The target was a protein of the YhcH/YjgK/YiaL family from Bacteroidales, possibly a single domain of it. The site was a patch of loops, strands and a little helix, where charged side chains surround exposed hydrophobic ones.

The target's sequence: MILDSLKNAEAYYKLHPLFKKAFEYLKSVDFANAETGKTEIEGKELFLMVSDSDMKTEENAKMEVHNKYIDIQLPISKPETYGWKTRAELKEERDAFNEEKDIQFFFDKGTTLVTAVPGDFTVFFPEDGHAPCIGEGKIRKVVVKIKL

The starting design, a 74-residue minibinder: GPPSALGDSPEDRAARKAQMARYKQRKAEVAAKHGLSTEDPLMKEVVVEQEEANPPTDDDVFDAVDAELRRLLQ

Here is the predicted structure of the unmutated complex.
């Protein structure tokens, strides 16, 4: 996983052909004032979701993984805490992997908590189990999907 | 290993096992209420949709699944 400031995004552009395009788009939009919903930047290869979400306690946060997509996640309105656990150690499945949604949820709790603030981003690869949206109240956040 | 809020104590494992049991119970109850098996494609799709909407608790997930199945089937 990666946690860094958007100011340092260029350090990561070589990790995937679409990272530069994704981060340039992310820097160009005022997400605090954007409409919620899905935006396709490059069809199914690169898209994002702007959401206003109810945050969860650590106990109620759900561990998830993806196979086909990399996540770039940005808290917009306030800090977001994530549980993290390496995928190879996830054991307690909620449901089978869903191919159409590219997701599987787990009952496992993270072995590490990380907190990103507005202006930061996280990157979660298929090897990264992550439990997002930990905190209190509501959060505006962005999730970017980049196809592998 | 070191203690944490995300620890793996016997109490933490027991709580997780109880959460798993409750999840399975609520899923089976909602499926049966609508005449579905838990393996029905509609049930699976609606469960994943409500989990992705990320409600605060698992009970909230299944309340939302129940409401959506009512809308779709009635």
């Amino acid at each position: 996983m990666i946690l860094d400031s958007l100011k340092n995004a260029e350090a990561y552009y070589k990790l995937h052909p679409l990272f530069k395009k994704a981060f340039e788009y992310l820097k160009s939009v005022d997400f605090a004032n954007a409409e919620t919903g899905k935006t396709e930047i490059e069809g199914k290869e690169l898209f994002l979701m702007v959401s206003d979400s109810d945050m969860k306690t650590e106990e109620n946060a759900k561990m998830e993984v993806h196979n086909k997509y990399i996540d770039i996640q940005l808290p917009i309105s306030k800090p977001e805490t994530y549980g993290w656990k390496t995928r190879a150690e996830l054991k307690e499945e909620r449901d089978a992997f869903n191919e159409e949604k590219d997701i599987q949820f787990f009952f496992d709790k993270g072995t590490t908590l990380v907190t990103a603030v507005p202006g930061d981003f996280t990157v979660f690869f298929p090897e990264d189990g992550h439990a997002p949206c930990i905190g209190e109240g509501k959060i505006r956040k962005v999730v970017v999907k980049i196809k592998l | 290993g070191p203690p944490s809020a995300l620890g793996d104590s016997p109490e933490d494992r027991a709580a997780r096992k109880a959460q798993m049991a409750r999840y399975k119970q609520r899923k089976a109850e909602v499926a049966a209420k609508h005449g579905l098996s838990t393996e029905d494609p509609l049930m699976k799709e609606v469960v994943v949709e409500q989990e992705e909407a990320n409600p605060p608790t698992d009970d909230d997930v299944f309340d939302a699944v129940d409401a959506e199945l009512r809308r779709l089937l009635q």

Every structure and every effect on binding described here was computed, and none has been tested by experiment.

At the start, the binder's first helix lay against the target's Phe107 and Asp95, and its second against Lys101 and Phe105. This design served as the current lead until another bettered it.

## Trial 1: Both long helices

Lys27→Arg, Glu51→Ile and Glu52→Phe together brought a large predicted loss. In the first helix, Lys27 had formed a salt bridge with the target's Asp95. In the second, Glu51 had touched the target's Lys62 and Phe105, and Glu52 had paired with Lys101. The variant could not be placed reliably, so no single mutation could be blamed.

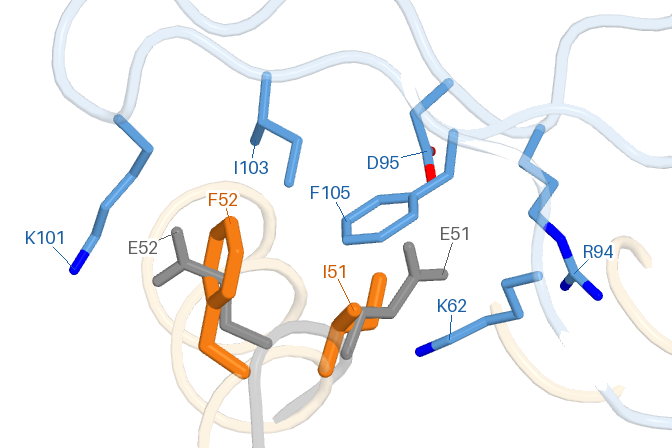
Glu51→Ile and Glu52→Phe overlaid on the earlier pose near Lys62, Lys101 and Phe105, with old side chains gray, new ones orange and target residues blue. Throughout, dashed lines are the polar contacts of just the one model drawn; the text counts only contacts that most of the models share.

## Trial 2: Positions 23 and 56

Tyr23→Trp in the first helix and Pro56→Thr in a loop left predicted binding about the same. Tryptophan kept tyrosine's contact with the target's Arg94 and Phe107 but lost its hydrogen bond to Asp95. Either residue at 56 only grazed the target. Gains elsewhere, including a salt bridge from the binder's Asp58 to Lys62, may have offset the losses. The current lead stood.

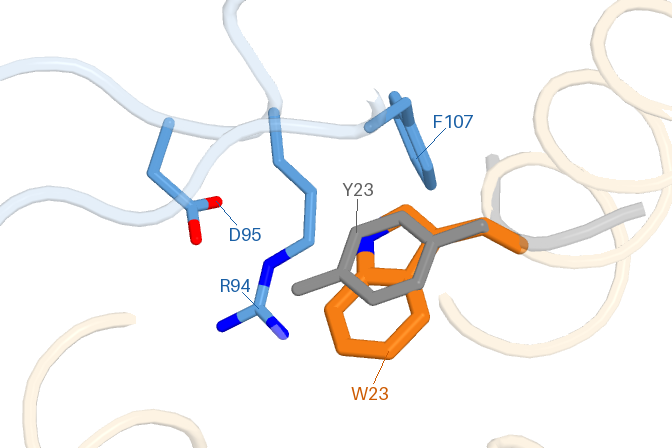
Tyr23→Trp beside the target's Arg94, Asp95 and Phe107.

## Trial 3: Position 6

Leu6→Gly, in the binder's opening loop, was predicted to strengthen binding. Leucine had rested against the target's Leu113, whereas glycine made a backbone-to-backbone hydrogen bond with Gly110. Having no side chain probably let the loop bend and approach more closely. Although the binder's Glu45 lost its salt bridge to Lys101, this became the current lead.

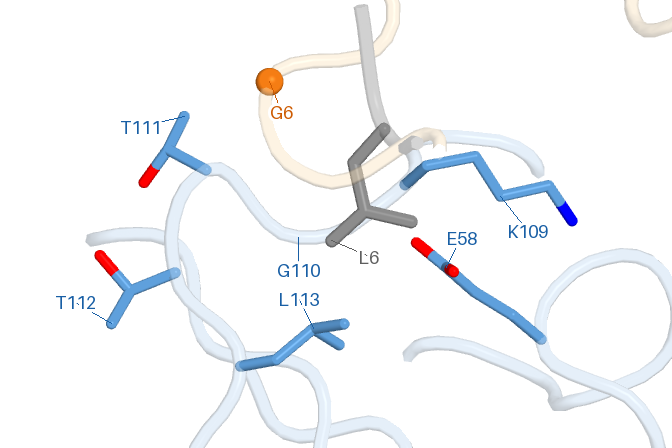
Leu6→Gly near the target's Gly110 and Leu113.

## Trial 4: The second helix

Val48→Leu with Glu52→Met gave a large predicted gain. Leucine retained valine's contacts with the target's Asn98 and Lys101 and also reached Phe105. Methionine gave up the salt bridge to Lys101 but lay against that lysine, Ile103 and Phe105. The pair seemingly covered this hydrophobic patch better, though their contributions could not be separated. Both were carried forward.

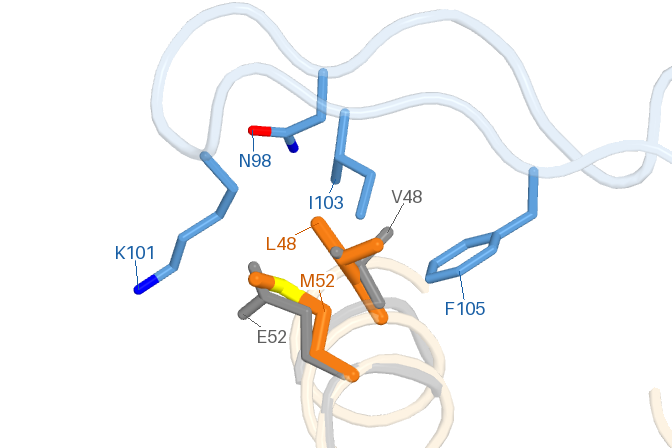
Val48→Leu and Glu52→Met with the target's Asn98, Lys101, Ile103 and Phe105.

## Trial 5: Positions 9 and 51

Ser9→Thr and Glu51→Asn were predicted to weaken binding sharply. Ser9, in the opening loop, had no lasting target contact. In the current lead, Glu51 held the target's Lys62 through a backbone hydrogen bond and a salt bridge, though it also sat near the like-charged Asp95. Asparagine cannot form that bridge, but without a dependable pose the cause stayed open.

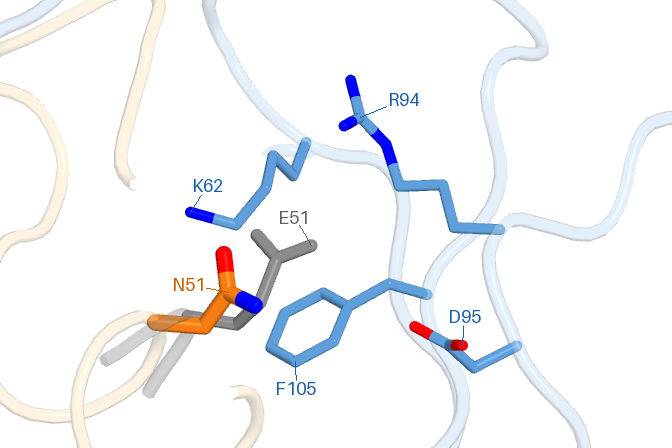
Glu51→Asn overlaid on the earlier pose, near the target's Lys62, Asp95 and Phe105.

## Trial 6: Two prolines

Pro2→Ala in the opening loop and Pro10→Ala in the first helix made little predicted difference. Neither position engaged the target before or after, and the prolines' rigidity appeared dispensable. The mutations were not kept.

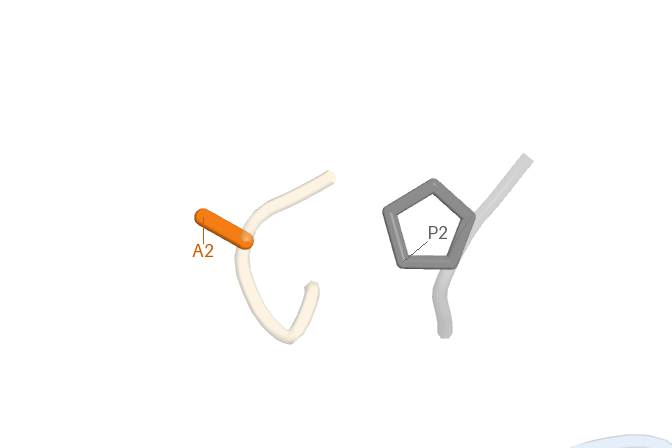
Pro2→Ala, with no target residue close enough to draw.

## Trial 7: Position 21

With Ala21→Lys, predicted binding was essentially unchanged. This first-helix position made no steady contact either way, so the added charge presumably had no partner. The current lead stayed.

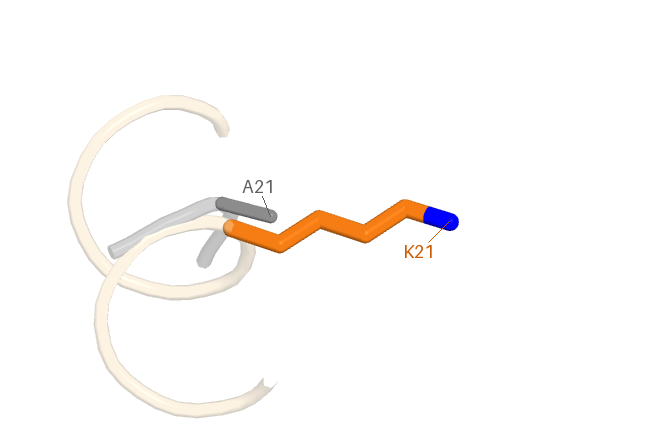
Ala21→Lys, with no target residue within drawing range.

## Trial 8: Position 57

Thr57→Ile, in the loop before the third helix, produced a predicted loss. Threonine had nestled against the target's Asn60, and isoleucine did not. Nearby, the binder's Asn54 lost its packing with Lys56 and its hydrogen bond to Lys62. A larger, wholly nonpolar side chain may have unsettled the loop on this polar surface.

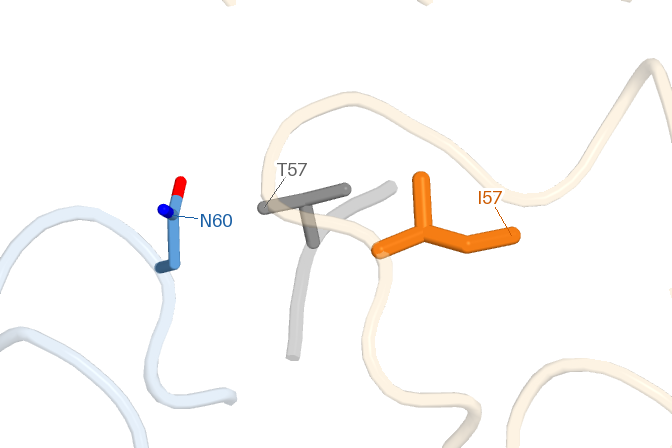
Thr57→Ile beside the target's Asn60.

## Trial 9: Positions 5, 48 and 52

A large predicted loss followed Ala5→Glu, Leu48→Phe and Met52→Asp. Ala5, in the opening loop, had touched the target's Leu113, while Leu48 and Met52 had covered Phe105. A short, charged aspartate would suit that patch poorly, and phenylalanine might crowd it. No trustworthy pose emerged to check either idea.

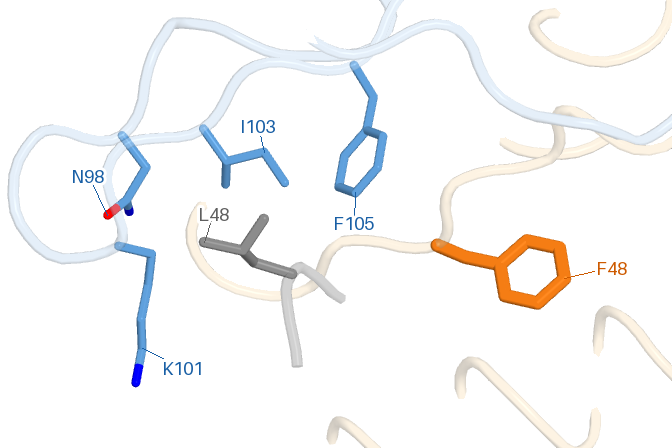
Leu48→Phe overlaid on the earlier pose, near the target's Asn98, Lys101 and Phe105.

## Trial 10: Position 16

Arg16→Ser, in the first helix, had no clear predicted effect. Arginine had leaned on the target's Phe107, and serine made no stable contact. The binder's Tyr23 also lost its hydrogen bond to Asp95. Neither interaction seemed essential, but the current lead kept its arginine.

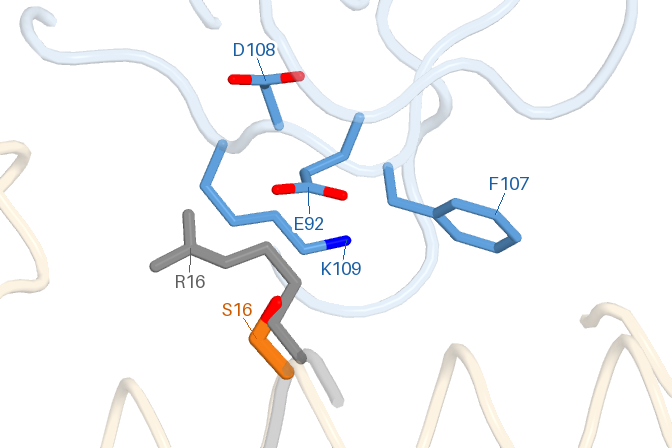
Arg16→Ser near the target's Glu92 and Phe107.

## Trial 11: Position 5

Predicted binding held roughly level with Ala5→Lys. Alanine's contact with the target's Leu113 gave way to a light brush against Gly110 and Thr111, suggesting that this loop position had some latitude. The mutation was not adopted.

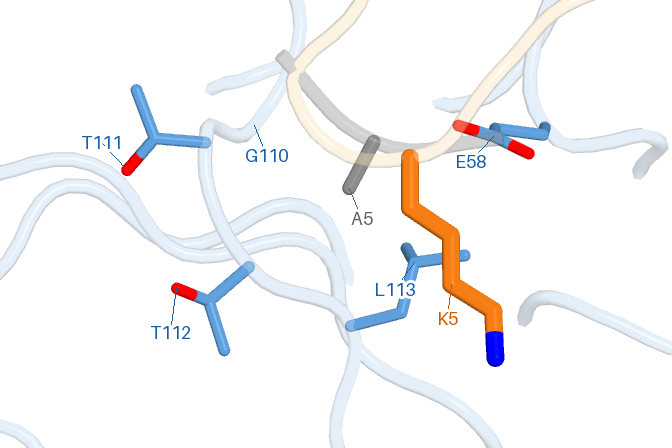
Ala5→Lys near the target's Gly110, Thr111 and Leu113.

## Trial 12: Positions 15, 21 and 51

Ala15→Lys, Ala21→Lys and Glu51→Asn were predicted to weaken binding greatly. Both first-helix alanines had been clear of the target, and Lys21 alone had been neutral. Suspicion fell on removing Glu51's salt bridge to the target's Lys62, as in trial 5. Yet the pose was again uncertain, and Asn51 had not been tried by itself.

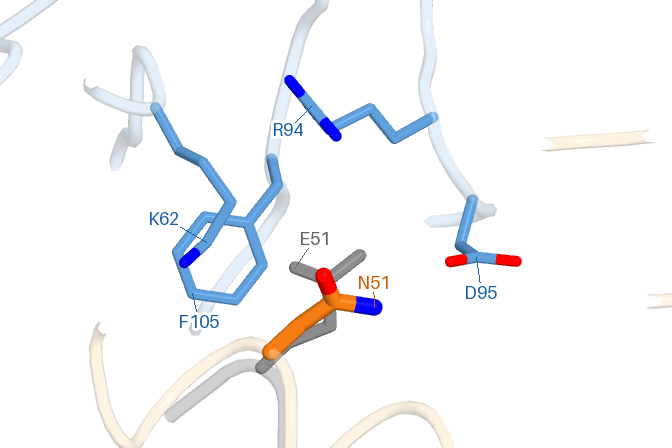
Glu51→Asn overlaid on the earlier pose, beside the target's Lys62, Arg94 and Phe105.

## Trial 13: Positions 6 and 51

Gly6→Thr with Glu51→Val gave a predicted loss. Threonine only skimmed the target's Gly110 and Thr111, without glycine's backbone hydrogen bond. Valine still touched Lys62 and Phe105 but lost both the backbone bond and the salt bridge to Lys62. The binder's Pro55 also lost its backbone bond to Lys56. Either mutation could have been responsible.

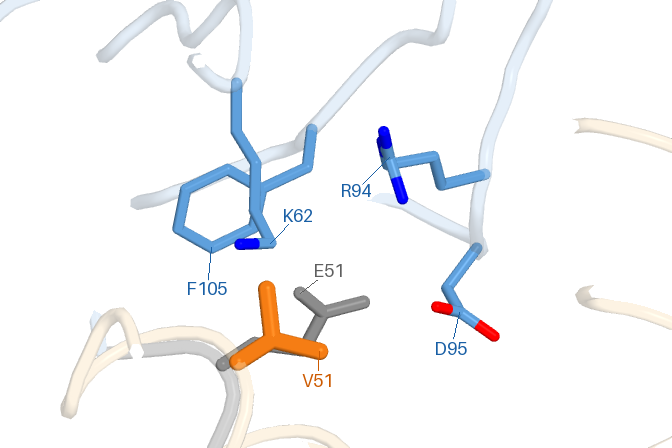
Glu51→Val beside the target's Lys62 and Phe105.

## Trial 14: Positions 20 and 57

For Met20→Trp and Thr57→Tyr, the predicted loss was large. Met20, in the first helix, had fitted against the target's Glu92 and Phe107, and Thr57 against Asn60. Bulky rings may have overfilled either spot, but the variant had no credible pose to show this.

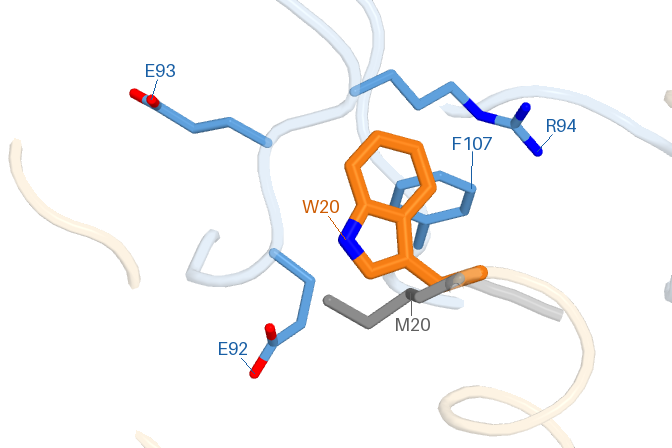
Met20→Trp overlaid on the earlier pose, near the target's Glu92 and Phe107.

## Trial 15: Positions 33, 51 and 54

Lys33→Arg, Glu51→Asn and Asn54→Gly together were predicted to strengthen binding. Position 33, in the first helix, stayed off the target. Asn51 kept the backbone bond to the target's Lys62 and the contact with Phe105, shedding both the salt bridge and the like charge near Asp95. In the following loop, Gly54 retained only a backbone bond to Lys56. Elsewhere, the binder's Arg16 formed a salt bridge with Glu92.

Glu51's salt bridge was therefore not indispensable. Perhaps glycine's flexibility helped accommodate Asn51, but no mutation was isolated, and the contacts did not explain the contrast with trials 5 and 12. All three entered the current lead.

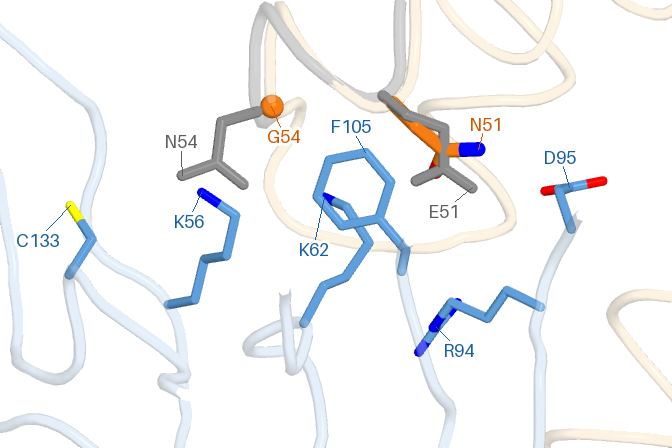
Glu51→Asn and Asn54→Gly with the target's Lys56, Lys62, Asp95 and Phe105.

## Trial 16: Positions 5 and 48

Ala5→Thr and Leu48→Phe led to a large predicted loss. Ala5 had by then been touching the target's Thr112, and Leu48 still met Asn98, Lys101 and Phe105. The binder's placement was unresolved. Since position 5 had tolerated lysine, and Phe48 also featured in trial 9's loss, crowding at 48 was the likelier cause, though unproven.

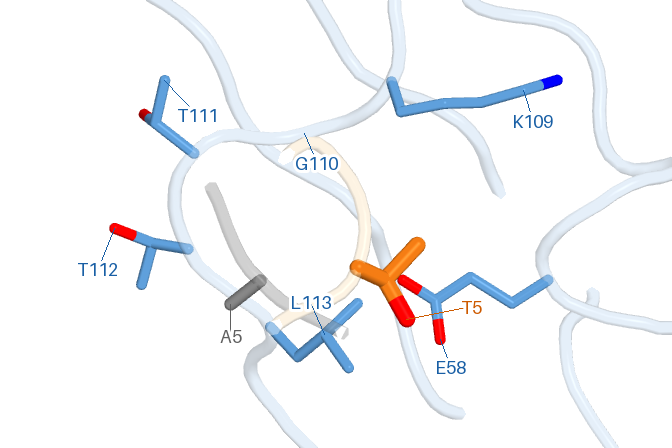
Ala5→Thr overlaid on the earlier pose, near the target's Thr111, Thr112 and Leu113.

## What the predictions favored

The best design came from trial 15 and carried Leu6→Gly, Lys33→Arg, Val48→Leu, Glu51→Asn, Glu52→Met and Asn54→Gly. It had a confidently modeled interface and was predicted to bind far more strongly than the starting design.

Its sequence: GPPSAGGDSPEDRAARKAQMARYKQRKAEVAARHGLSTEDPLMKEVVLEQNMAGPPTDDDVFDAVDAELRRLLQ

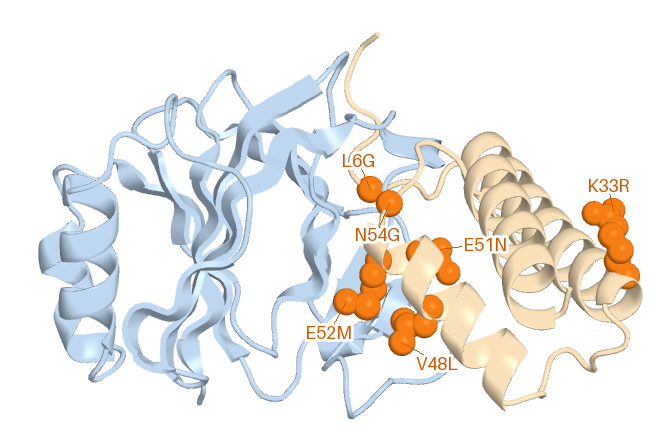
The final complex, with the target pale blue, the binder pale orange and side chains that differ from the start as orange spheres.

The predictions favored flexible, medium-sized hydrophobic side chains at binder positions 48 and 52, around the target's Phe105. Gln19, Met20 and Tyr23 covered the target's Phe107, with salt bridges from Lys27 to Asp95 and from Asp58 to Arg94 alongside, although these were mostly not tested singly.

Backbone hydrogen bonds recurred too: Gly6 to the target's Gly110, Asn51 to Lys62 and Gly54 to Lys56. Glycine was preferred at 6 and small, polar threonine at 57, while asparagine at 51 was favored only alongside Gly54 and Arg33. Mutations confined to positions off the interface offered no predicted gain.

The predictions argued against isoleucine at 57. More tentatively, since these came only in combinations, they disfavored aromatic rings at 20, 48, 52 and 57, aspartate at 52, and valine or isoleucine at 51.